# A nanobody against plant ribosomal protein S6

The target is 30S ribosomal protein S6 from land plants (Embryophyta).

Target sequence: MPLYDFVVMVKPAVDRRGLVELMKRLGERVYSRNGVVTNIKSFGRVNLAYGIRKRDGRFFEGQMMQMSIMVPPAFPQELNFLNKDERLLRWMLIKNRGNNWSKVGKET

Starting nanobody, numbered sequentially: EVKLVESGGGLVQPGGSLRLSCAASGSIFRIFLMGWYRQTPGKQRDLVADIIGETDIRYGDSVKGRFTISRDNTKNTVYLQMNSLKPEDTAVYYCYGETLLSGSYWGQGTQVTVSS

Modelled complex:
């Protein structure tokens, strides 16, 4: 079962309750798909080197969270609902092979 | 089921210090957020401090600079170091936790009394 680092960047105006609710929704999705969350890390508020444009403006700051997850190979296909969540600036699912990033595959 | 148990409350003189502890028990691997709220009679619970992971910390305005929250990364235990205590800090202090799998959890509360 693949291991991923699931990284999310949340708008700075989202309060603590909203952040918690978002992270709980993401966790519930992982467990409901026979996955497991193995670690959680919060980076707090971070500066963005380049702004992220959304409908309500351009953002040079965000709240960055990471979940380490083990999920079935089909799990990434189920994340499209996040593209509709107005609280998110960006999300990434980064494959982790137990070592650092030494074997990152390339897309054609 | 998560159970939160507070300890360390008591009576202290103004200017004194107390250290609160809260231990989580039950079959839980990941408590996402832990923290402390306080309540005086007839009022709602107010945030004192919370922590996500080990480093993402928030304080209530009235306790900044006087209170320090910390979390043991190997245990589901959160601490609140309370310095320069004032009579206004007198309250029942509740431990609070959020998990990724279920709702919110509250402890039974521990009384802190600051009086001369």
């Amino acid at each position: 079962m693949p291991l991923y680092d699931f990284v999310v960047m949340v708008k700075p105006a989202v309060d603590r309750r909203g952040l918690v609710e978002l992270m709980k929704r993401l966790g519930e999705r992982v467990y409901s798909r026979n996955g497991v969350v193995t670690n959680i890390k919060s980076f707090g508020r971070v500066n963005l080197a380049y702004g992220i444009r959304k409908r309500d403006g351009r953002f040079f700051e965000g709240q960055m969270m990471q979940m380490s997850i083990m999920v079935p190979p089909a799990f990434p296909q189920e994340l499209n609902f996040l593209n509709k969540d107005e609280r998110l600036l960006r999300w990434m699912l980064i494959k982790n092979r137990g070592n650092n990033w030494s074997k990152v595959g390339k897309e054609t | 089921e998560v159970k939160l148990v507070e300890s360390g409350g008591g009576l202290v003189q103004p200017g004194g210090s107390l250290r609160l502890s809260c231990a989580a028990s039950g079959s839980i691997f990941r408590i996402f957020l832990m923290g402390w709220y306080r309540q005086t009679p007839g009022k709602q619970r107010d945030l004192v401090a919370d922590i996500i992971g080990e480093t993402d910390i928030r304080y209530g305005d009235s306790v900044k600079g006087r209170f320090t929250i910390s979390r043991d990364n190997t245990k589901n235990t959160v601490y609140l170091q309370m310095n320069s205590l004032k009579p206004e800090d007198t309250a029942v202090y509740y431990c609070y936790g959020e998990t990724l799998l279920s709702g919110s959890y509250w402890g039974q509360g521990t009384q802190v009394t600051v009086s001369s």

Every structure and binding outcome described here is computed, not measured.

## Contacts across the three loops

Problem: Round 1 makes D50P, T99R, L100R and L101A in the starting nanobody, the first reference. D50 forms a salt bridge with target R16, and T99 grazes target K24. L100 rests on target M23, V37 and I40, and L101 on target Y31. Do these substitutions improve binding, or are they a liability?

Solution: They are a large predicted liability, and no reliable pose emerges. Losing a salt bridge and putting charge into a hydrophobic patch could both contribute.

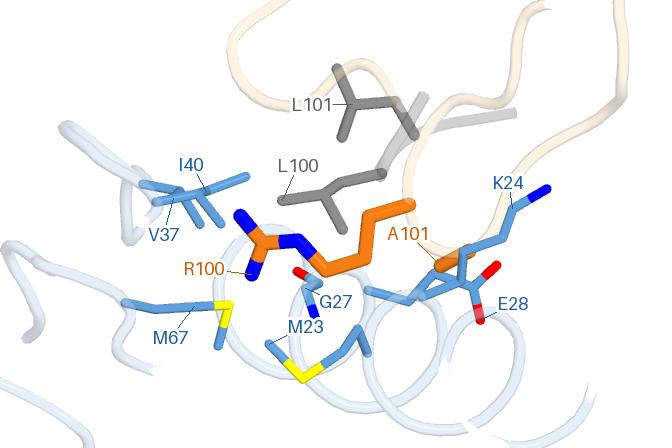
L100R and L101A, overlaid on the reference pose near target M23, V37 and I40, with old side chains gray, new ones orange and target residues blue. The close-ups each come from a single predicted structure, whose polar contacts are dashed; the text counts only contacts that most of the models share.

Problem: Round 2 tries R30L, L33Y, D56Q and L100W. R30 hydrogen-bonds to the backbone of target T38, and L33 brushes target R16 and V20. D56 pairs with target R16 and hydrogen-bonds to target S42, while L100 fills the hydrophobic patch. Is this good or bad news for binding?

Solution: It is very bad news in the prediction, which finds no convincing placement. Glutamine cannot keep the salt bridge, and tryptophan may crowd the patch.

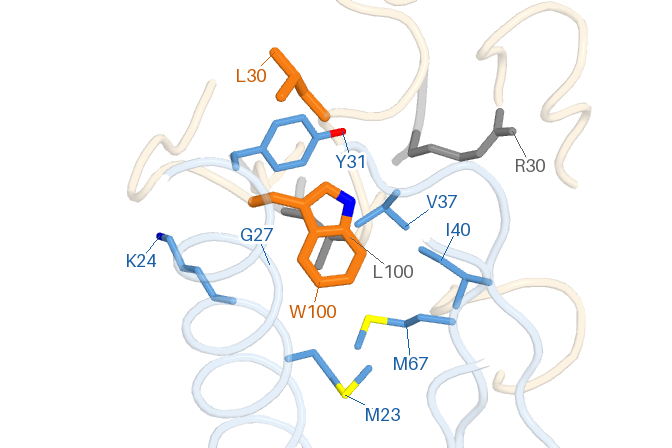
L100W and R30L near target M23, Y31, V37 and I40.

Problem: Suppose round 3 introduces D50Q, I52H, R58Q and T99D. D50 pairs with target R16, I52 lies against target R16 and S42, R58 touches R16 despite their like charges, and T99 skims target K24. What happens to binding?

Solution: It is expected to weaken sharply, and the pose becomes uncertain. Any relief from removing the binder's arginine may be outweighed by losing its acid at 50.

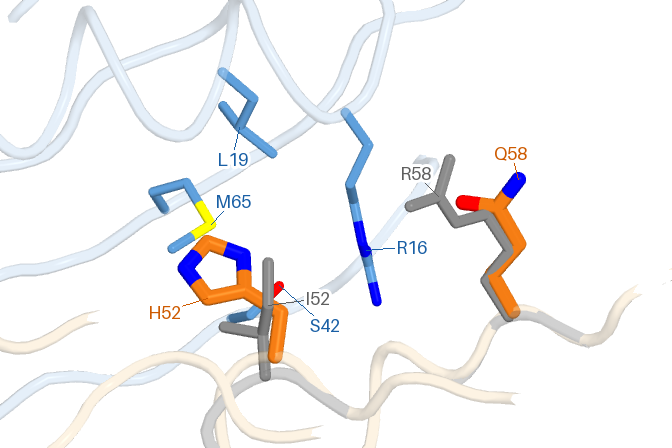
I52H and R58Q, overlaid on the reference pose near target R16, L19 and S42.

Problem: Round 4 makes E54Q, at a CDR2 residue with no steady hold on the target. What does it do to affinity?

Solution: It leaves predicted affinity about unchanged. Q54 makes no lasting contact either, so the charge here seems to matter little. The starting design remains the reference.

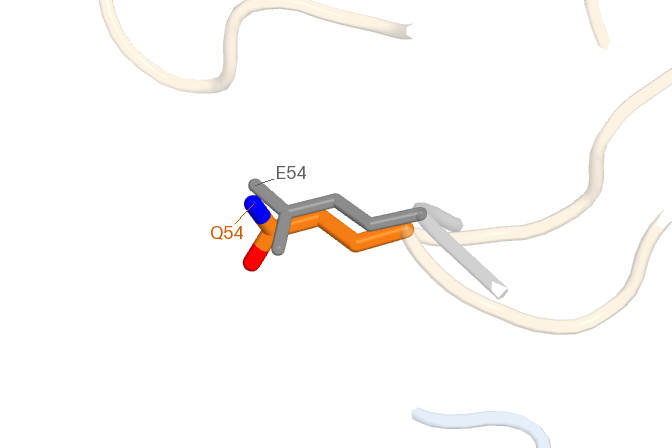
E54Q, with no target residue near enough to draw.

Problem: Round 5 combines D50A, I52F, D56N and R58Y. All four original residues meet target R16, the aspartates through salt bridges, and I52 and D56 also reach target S42. Is there reason to worry about binding?

Solution: Yes, it is predicted to worsen greatly, with no dependable pose. Removing both acidic partners of target R16 is a plausible cause.

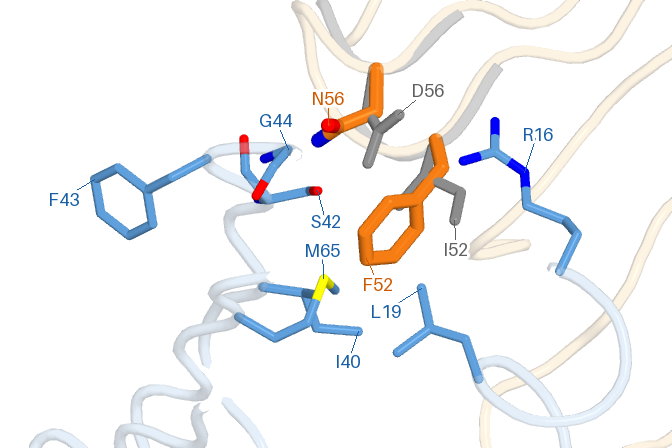
I52F and D56N, overlaid on the reference pose near target R16, S42 and M65.

Problem: Round 6 tests F32Y, L100N, L101F and G103D. F32 sits against target V20, M23, I40 and M65, with L100 on the same patch. L101 leans on target Y31, and G103 just reaches target K24. How does affinity change?

Solution: Predicted affinity falls steeply, and the binder cannot be placed with confidence. A hydroxyl at 32 and an amide at 100 may be costly to bury against nonpolar side chains.

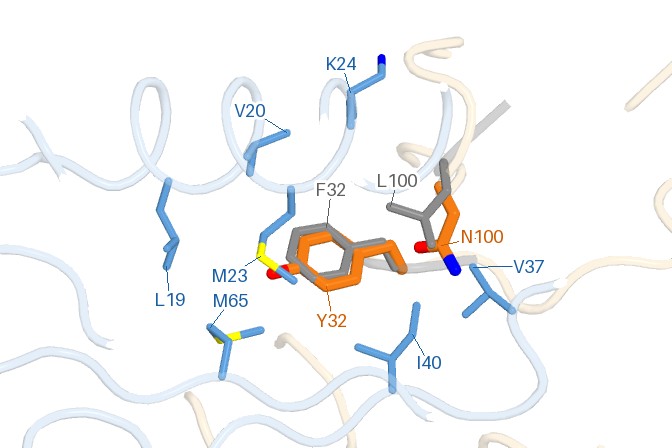
L100N and F32Y, overlaid on the reference pose near target V20, M23 and I40.

Problem: Round 7 makes D50N, L100E, S102D and G103A. D50 pairs with target R16, and L100 covers target M23, V37 and I40. S102 has a backbone hydrogen bond with target K24, which G103 grazes. Does this help binding or hinder it?

Solution: It hinders modelled binding severely and leaves no clear pose. An acid near target K24 looks attractive, but probably cannot repay a lost salt bridge and a charge in the hydrophobic patch.

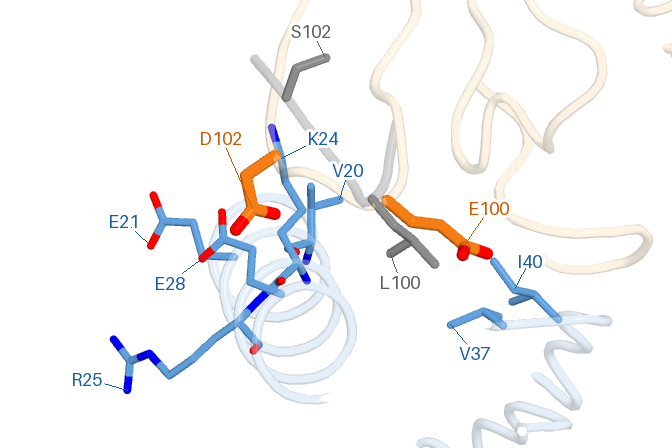
L100E and S102D, overlaid on the reference pose near target K24, V37 and I40.

Problem: Round 8 brings L33W, D56N, L100E and S104R. L33 lightly touches target R16 and V20, and S104 target K24. D56 holds target R16 and S42, and L100 occupies the hydrophobic patch. Would binding welcome these substitutions?

Solution: No, predicted binding is weaker, though less drastically than in round 7. The pose is again unreliable. This variant also loses an acid beside target R16 and charges position 100, which may explain the decline.

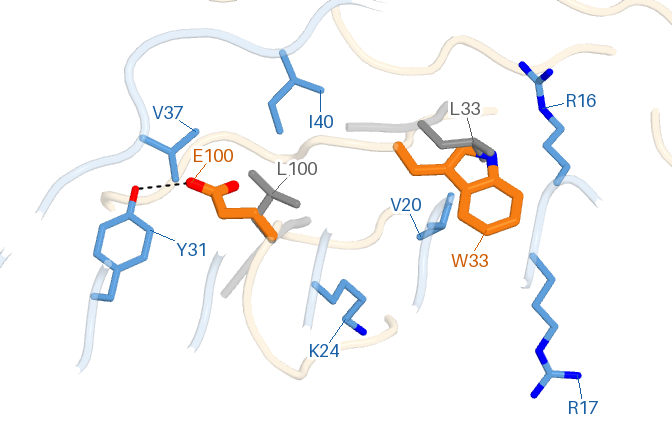
L100E and L33W near target R16, V20, V37 and I40.

Problem: Suppose round 9 introduces R30D, F32Y, I52R and T99L. R30 bonds to the backbone of target T38, F32 nestles against target V20, M23, I40 and M65, I52 contacts target R16 and S42, and T99 brushes target K24. What becomes of binding?

Solution: It is expected to weaken greatly, with no trustworthy pose. Arginine at 52 could repel target R16, though none of the four substitutions can be singled out.

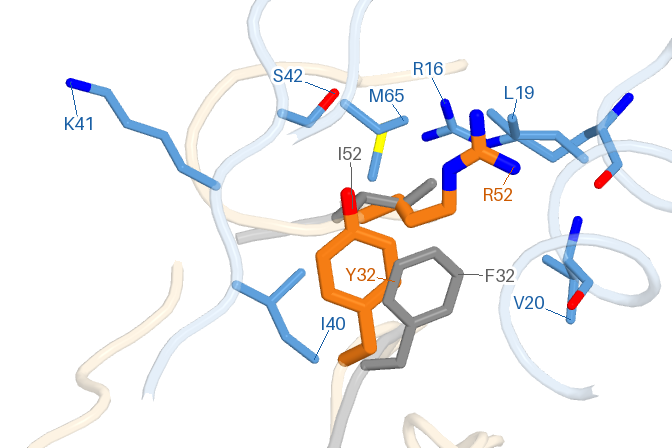
F32Y and I52R, overlaid on the reference pose near target R16, V20 and I40.

## Around target R16

Problem: Round 10 makes D50H, R58M, G103E and S104T. D50 and R58 flank target R16, while G103 and S104 make only glancing contact with target K24. What does this do to affinity?

Solution: It lowers predicted affinity, and the pose is unresolved. Histidine is probably a poor stand-in for the aspartate in the salt bridge.

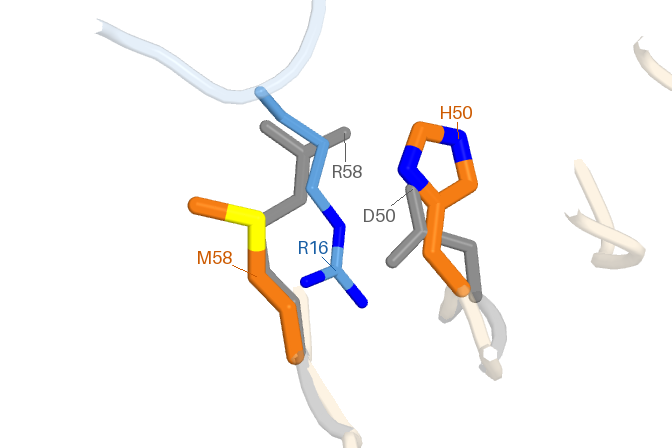
R58M and D50H, overlaid on the reference pose beside target R16.

Problem: Round 11 makes only D50E, keeping the charge of the residue that pairs with target R16. Should this be a concern for binding?

Solution: Yes, predicted binding is far worse, and no confident pose survives. Charge alone appears insufficient: one extra methylene may misplace the carboxylate or crowd its neighbours.

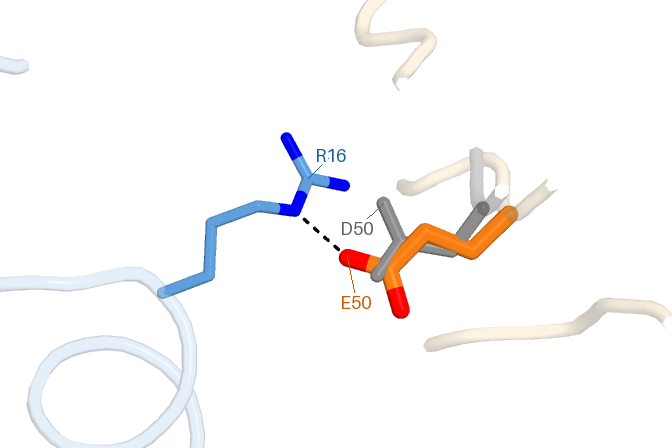
D50E beside target R16.

Problem: Round 12 makes I52L, where the isoleucine lies against target R16 and S42. How does affinity respond?

Solution: Predicted affinity rises. L52 keeps both contacts and adds target M65, which the binder's F32 no longer touches. Leucine branches farther from the backbone, which probably fits this spot better. I52L is carried forward into a new reference.

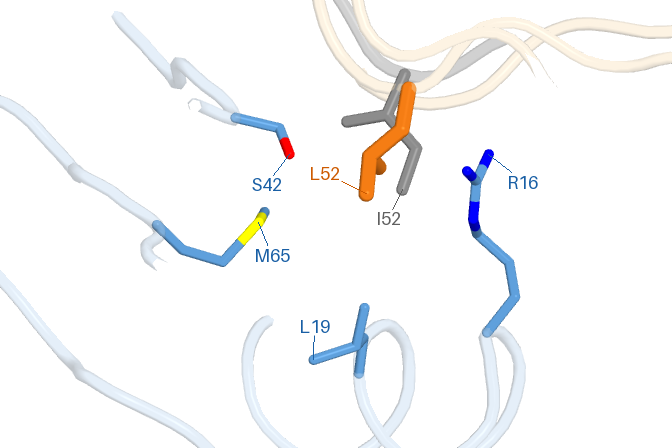
I52L among target R16, L19, S42 and M65.

Problem: Round 13 makes D56E. The aspartate forms a salt bridge with target R16 and both touches and hydrogen-bonds to target S42. Is the substitution an asset or a liability?

Solution: It is a large predicted liability. E56 keeps the hydrogen bond to target S42 and reaches target G44, but loses the salt bridge. The longer side chain seems to carry its charge away from the arginine.

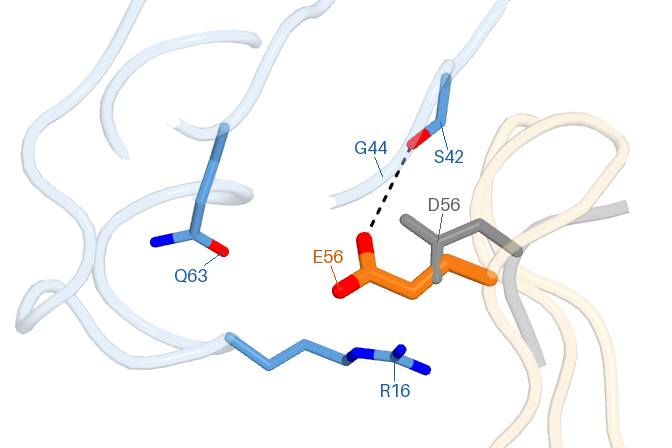
D56E near target R16, S42 and G44.

## CDR1 and the hydrophobic patch

Problem: Round 14 tries R30W. In the current reference, R30 has no steady target contact. Is this good or bad news for binding?

Solution: Neither, according to the prediction. W30 gains contact with target I40, apparently too little to matter, and the substitution is not kept.

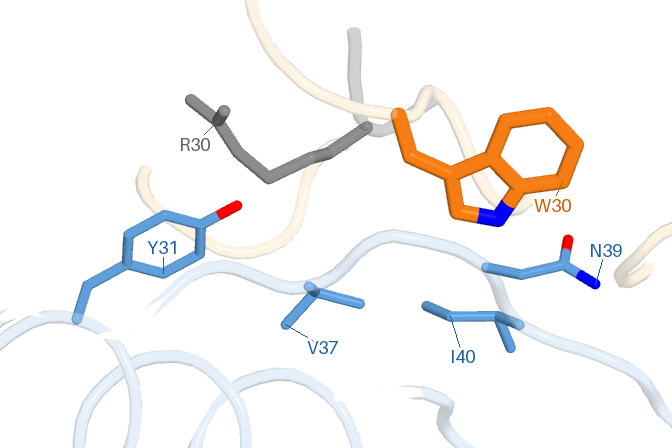
R30W near target Y31, V37, N39 and I40.

Problem: Suppose round 15 introduces F32L, where the ring now rests on target V20, M23 and I40. What happens to binding?

Solution: Little change is expected. L32 touches the same three residues, suggesting that an aromatic ring is unnecessary here. The reference keeps F32.

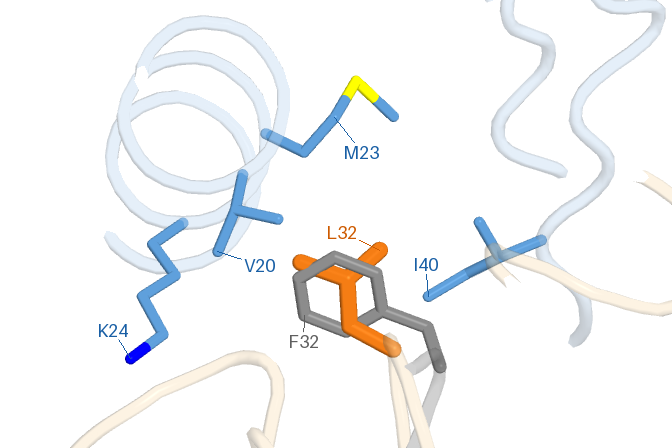
F32L against target V20, M23 and I40.

Problem: Round 16 combines R30P, F32V, L101Q and G103S. R30 lacks a stable contact, and F32 lies on target V20, M23 and I40. L101 leans on target Y31, and G103 skims target K24. What is the effect on affinity?

Solution: Predicted affinity increases, and all four enter the reference. P30 settles on target V37 and I40, while V32 retains target V20 and M23. Q101 trades target Y31 for a backbone hydrogen bond with target K24, which S103 still only grazes. The binder's L33 and L52 gain target V20 and L19, respectively. Smaller CDR1 side chains may allow closer seating, but the credit belongs to the set.

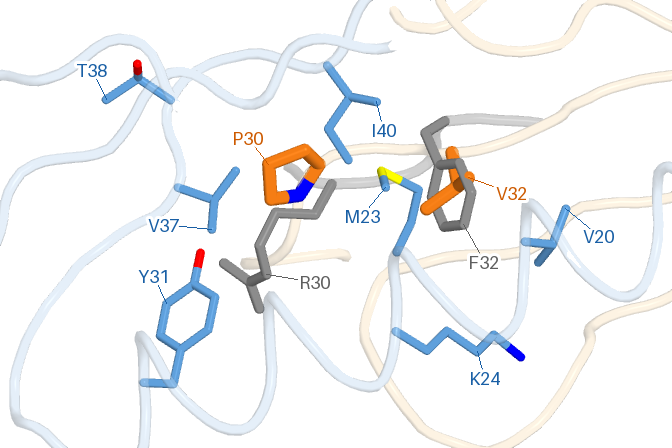
F32V and R30P near target V20, M23, V37 and I40.

Problem: Round 17 makes I28T, F29V, P30W and T55D. I28 has no lasting contact, F29 rests on target Y31, P30 sits on target V37 and I40, and T55 hydrogen-bonds to the backbone of target S42. Is there cause to worry about binding?

Solution: No, it is predicted to strengthen, and this variant becomes the reference. W30 spreads along the target strand from V37 to I40, with backbone hydrogen bonds involving target Y31 and T38. V29 and D55 preserve their predecessors' contacts, and T28 brushes target Y31.

Elsewhere, the binder's E54 gains a backbone-to-backbone bond with target I40, and its E98 a salt bridge with target R17. L52 leaves target S42 and takes over target V20 from V32 and L33. Since tryptophan at 30 was neutral in round 14, any benefit from it probably depends on the surrounding substitutions.

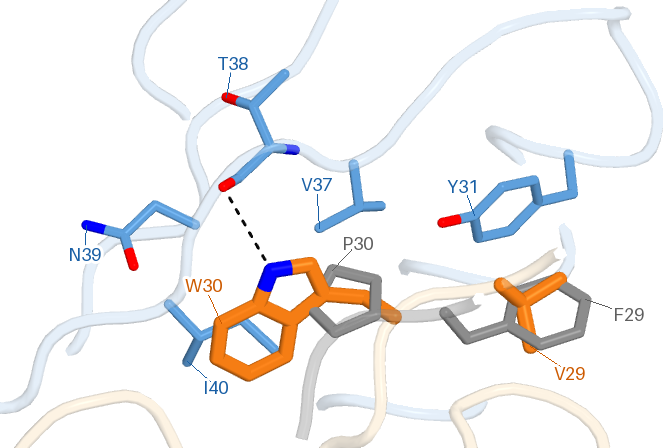
P30W and F29V beside target Y31 and V37 to I40.

## The target's strand and helix together

Problem: Round 18 tests W30M, D50R, E54N and S103D. W30 covers target V37 to I40, D50 pairs with target R16, E54 hydrogen-bonds to target N39 and I40, and S103 just touches target K24. How does affinity change?

Solution: Predicted affinity drops steeply, and the pose becomes unreliable. D50R puts a like charge beside target R16, and methionine may cover less of the strand; either could contribute.

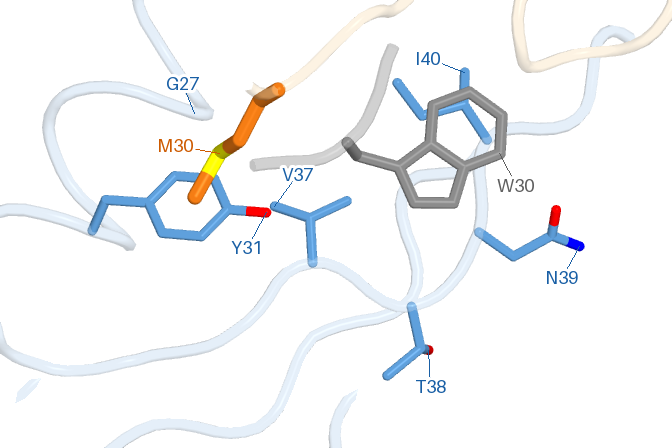
W30M, overlaid on the reference pose near target Y31 and V37 to I40.

Problem: Round 19 makes L52W, R58L, L100M and S103N. L52 contacts target R16, L19, V20 and M65, and R58 lies against target R16. L100 spans target M23, G27, Y31, V37 and I40, and S103 grazes target K24. Does binding gain or suffer?

Solution: Modelled binding suffers greatly. W52 shifts onto target V20, M23, I40 and M65, while M100 keeps only target Y31 and I40. L58 still touches target R16, and N103 makes no steady contact. Although S102 gains a hydrogen bond to target K24, V29 leaves target Y31 and W30 loses both hydrogen bonds. The bulky W52 may be displacing the loops, though no variant tests it alone.

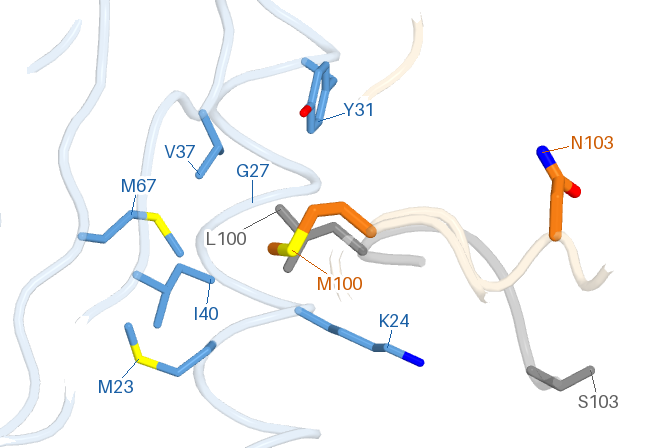
L100M and S103N near target M23, K24, Y31 and I40.

## What the target wants

The best design comes from round 17 and carries I28T, F29V, R30W, F32V, I52L, T55D, L101Q and G103S. It is predicted to bind far better than the start, with a confidently modelled interface.

Final sequence: EVKLVESGGGLVQPGGSLRLSCAASGSTVWIVLMGWYRQTPGKQRDLVADILGEDDIRYGDSVKGRFTISRDNTKNTVYLQMNSLKPEDTAVYYCYGETLQSSSYWGQGTQVTVSS

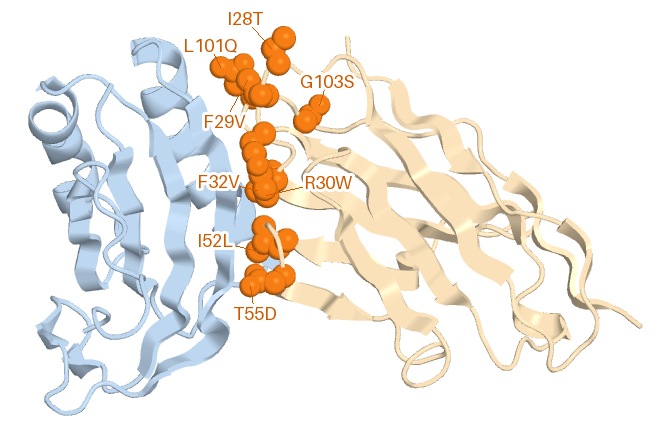
The final complex, with the target pale blue, the binder pale orange and side chains that differ from the start as orange spheres.

The predictions favor short acids around target R16. The binder's D50 and D56 both form salt bridges with it, and even glutamate fares badly at either position. Between them, position 52 suits leucine, which fits against target R16, L19, V20 and M65.

They also favor nonpolar cover for the patch around target M23, Y31, V37 and I40. The binder's L100 is central, flanked by V29 and V32, with W30 along the strand in this remodelled CDR1. Polar contacts complete the interface: E54, D55 and D56 bond to target N39, I40 and S42, E98 pairs with target R17 and K24, and S102 makes a backbone bond with target K24.

The predictions argue most directly against lengthening either aspartate at 50 or 56. They also discourage neutralizing these acids, adding positive charge near target R16, enlarging residue 52 or replacing L100, although those warnings rest on variants with several substitutions at once.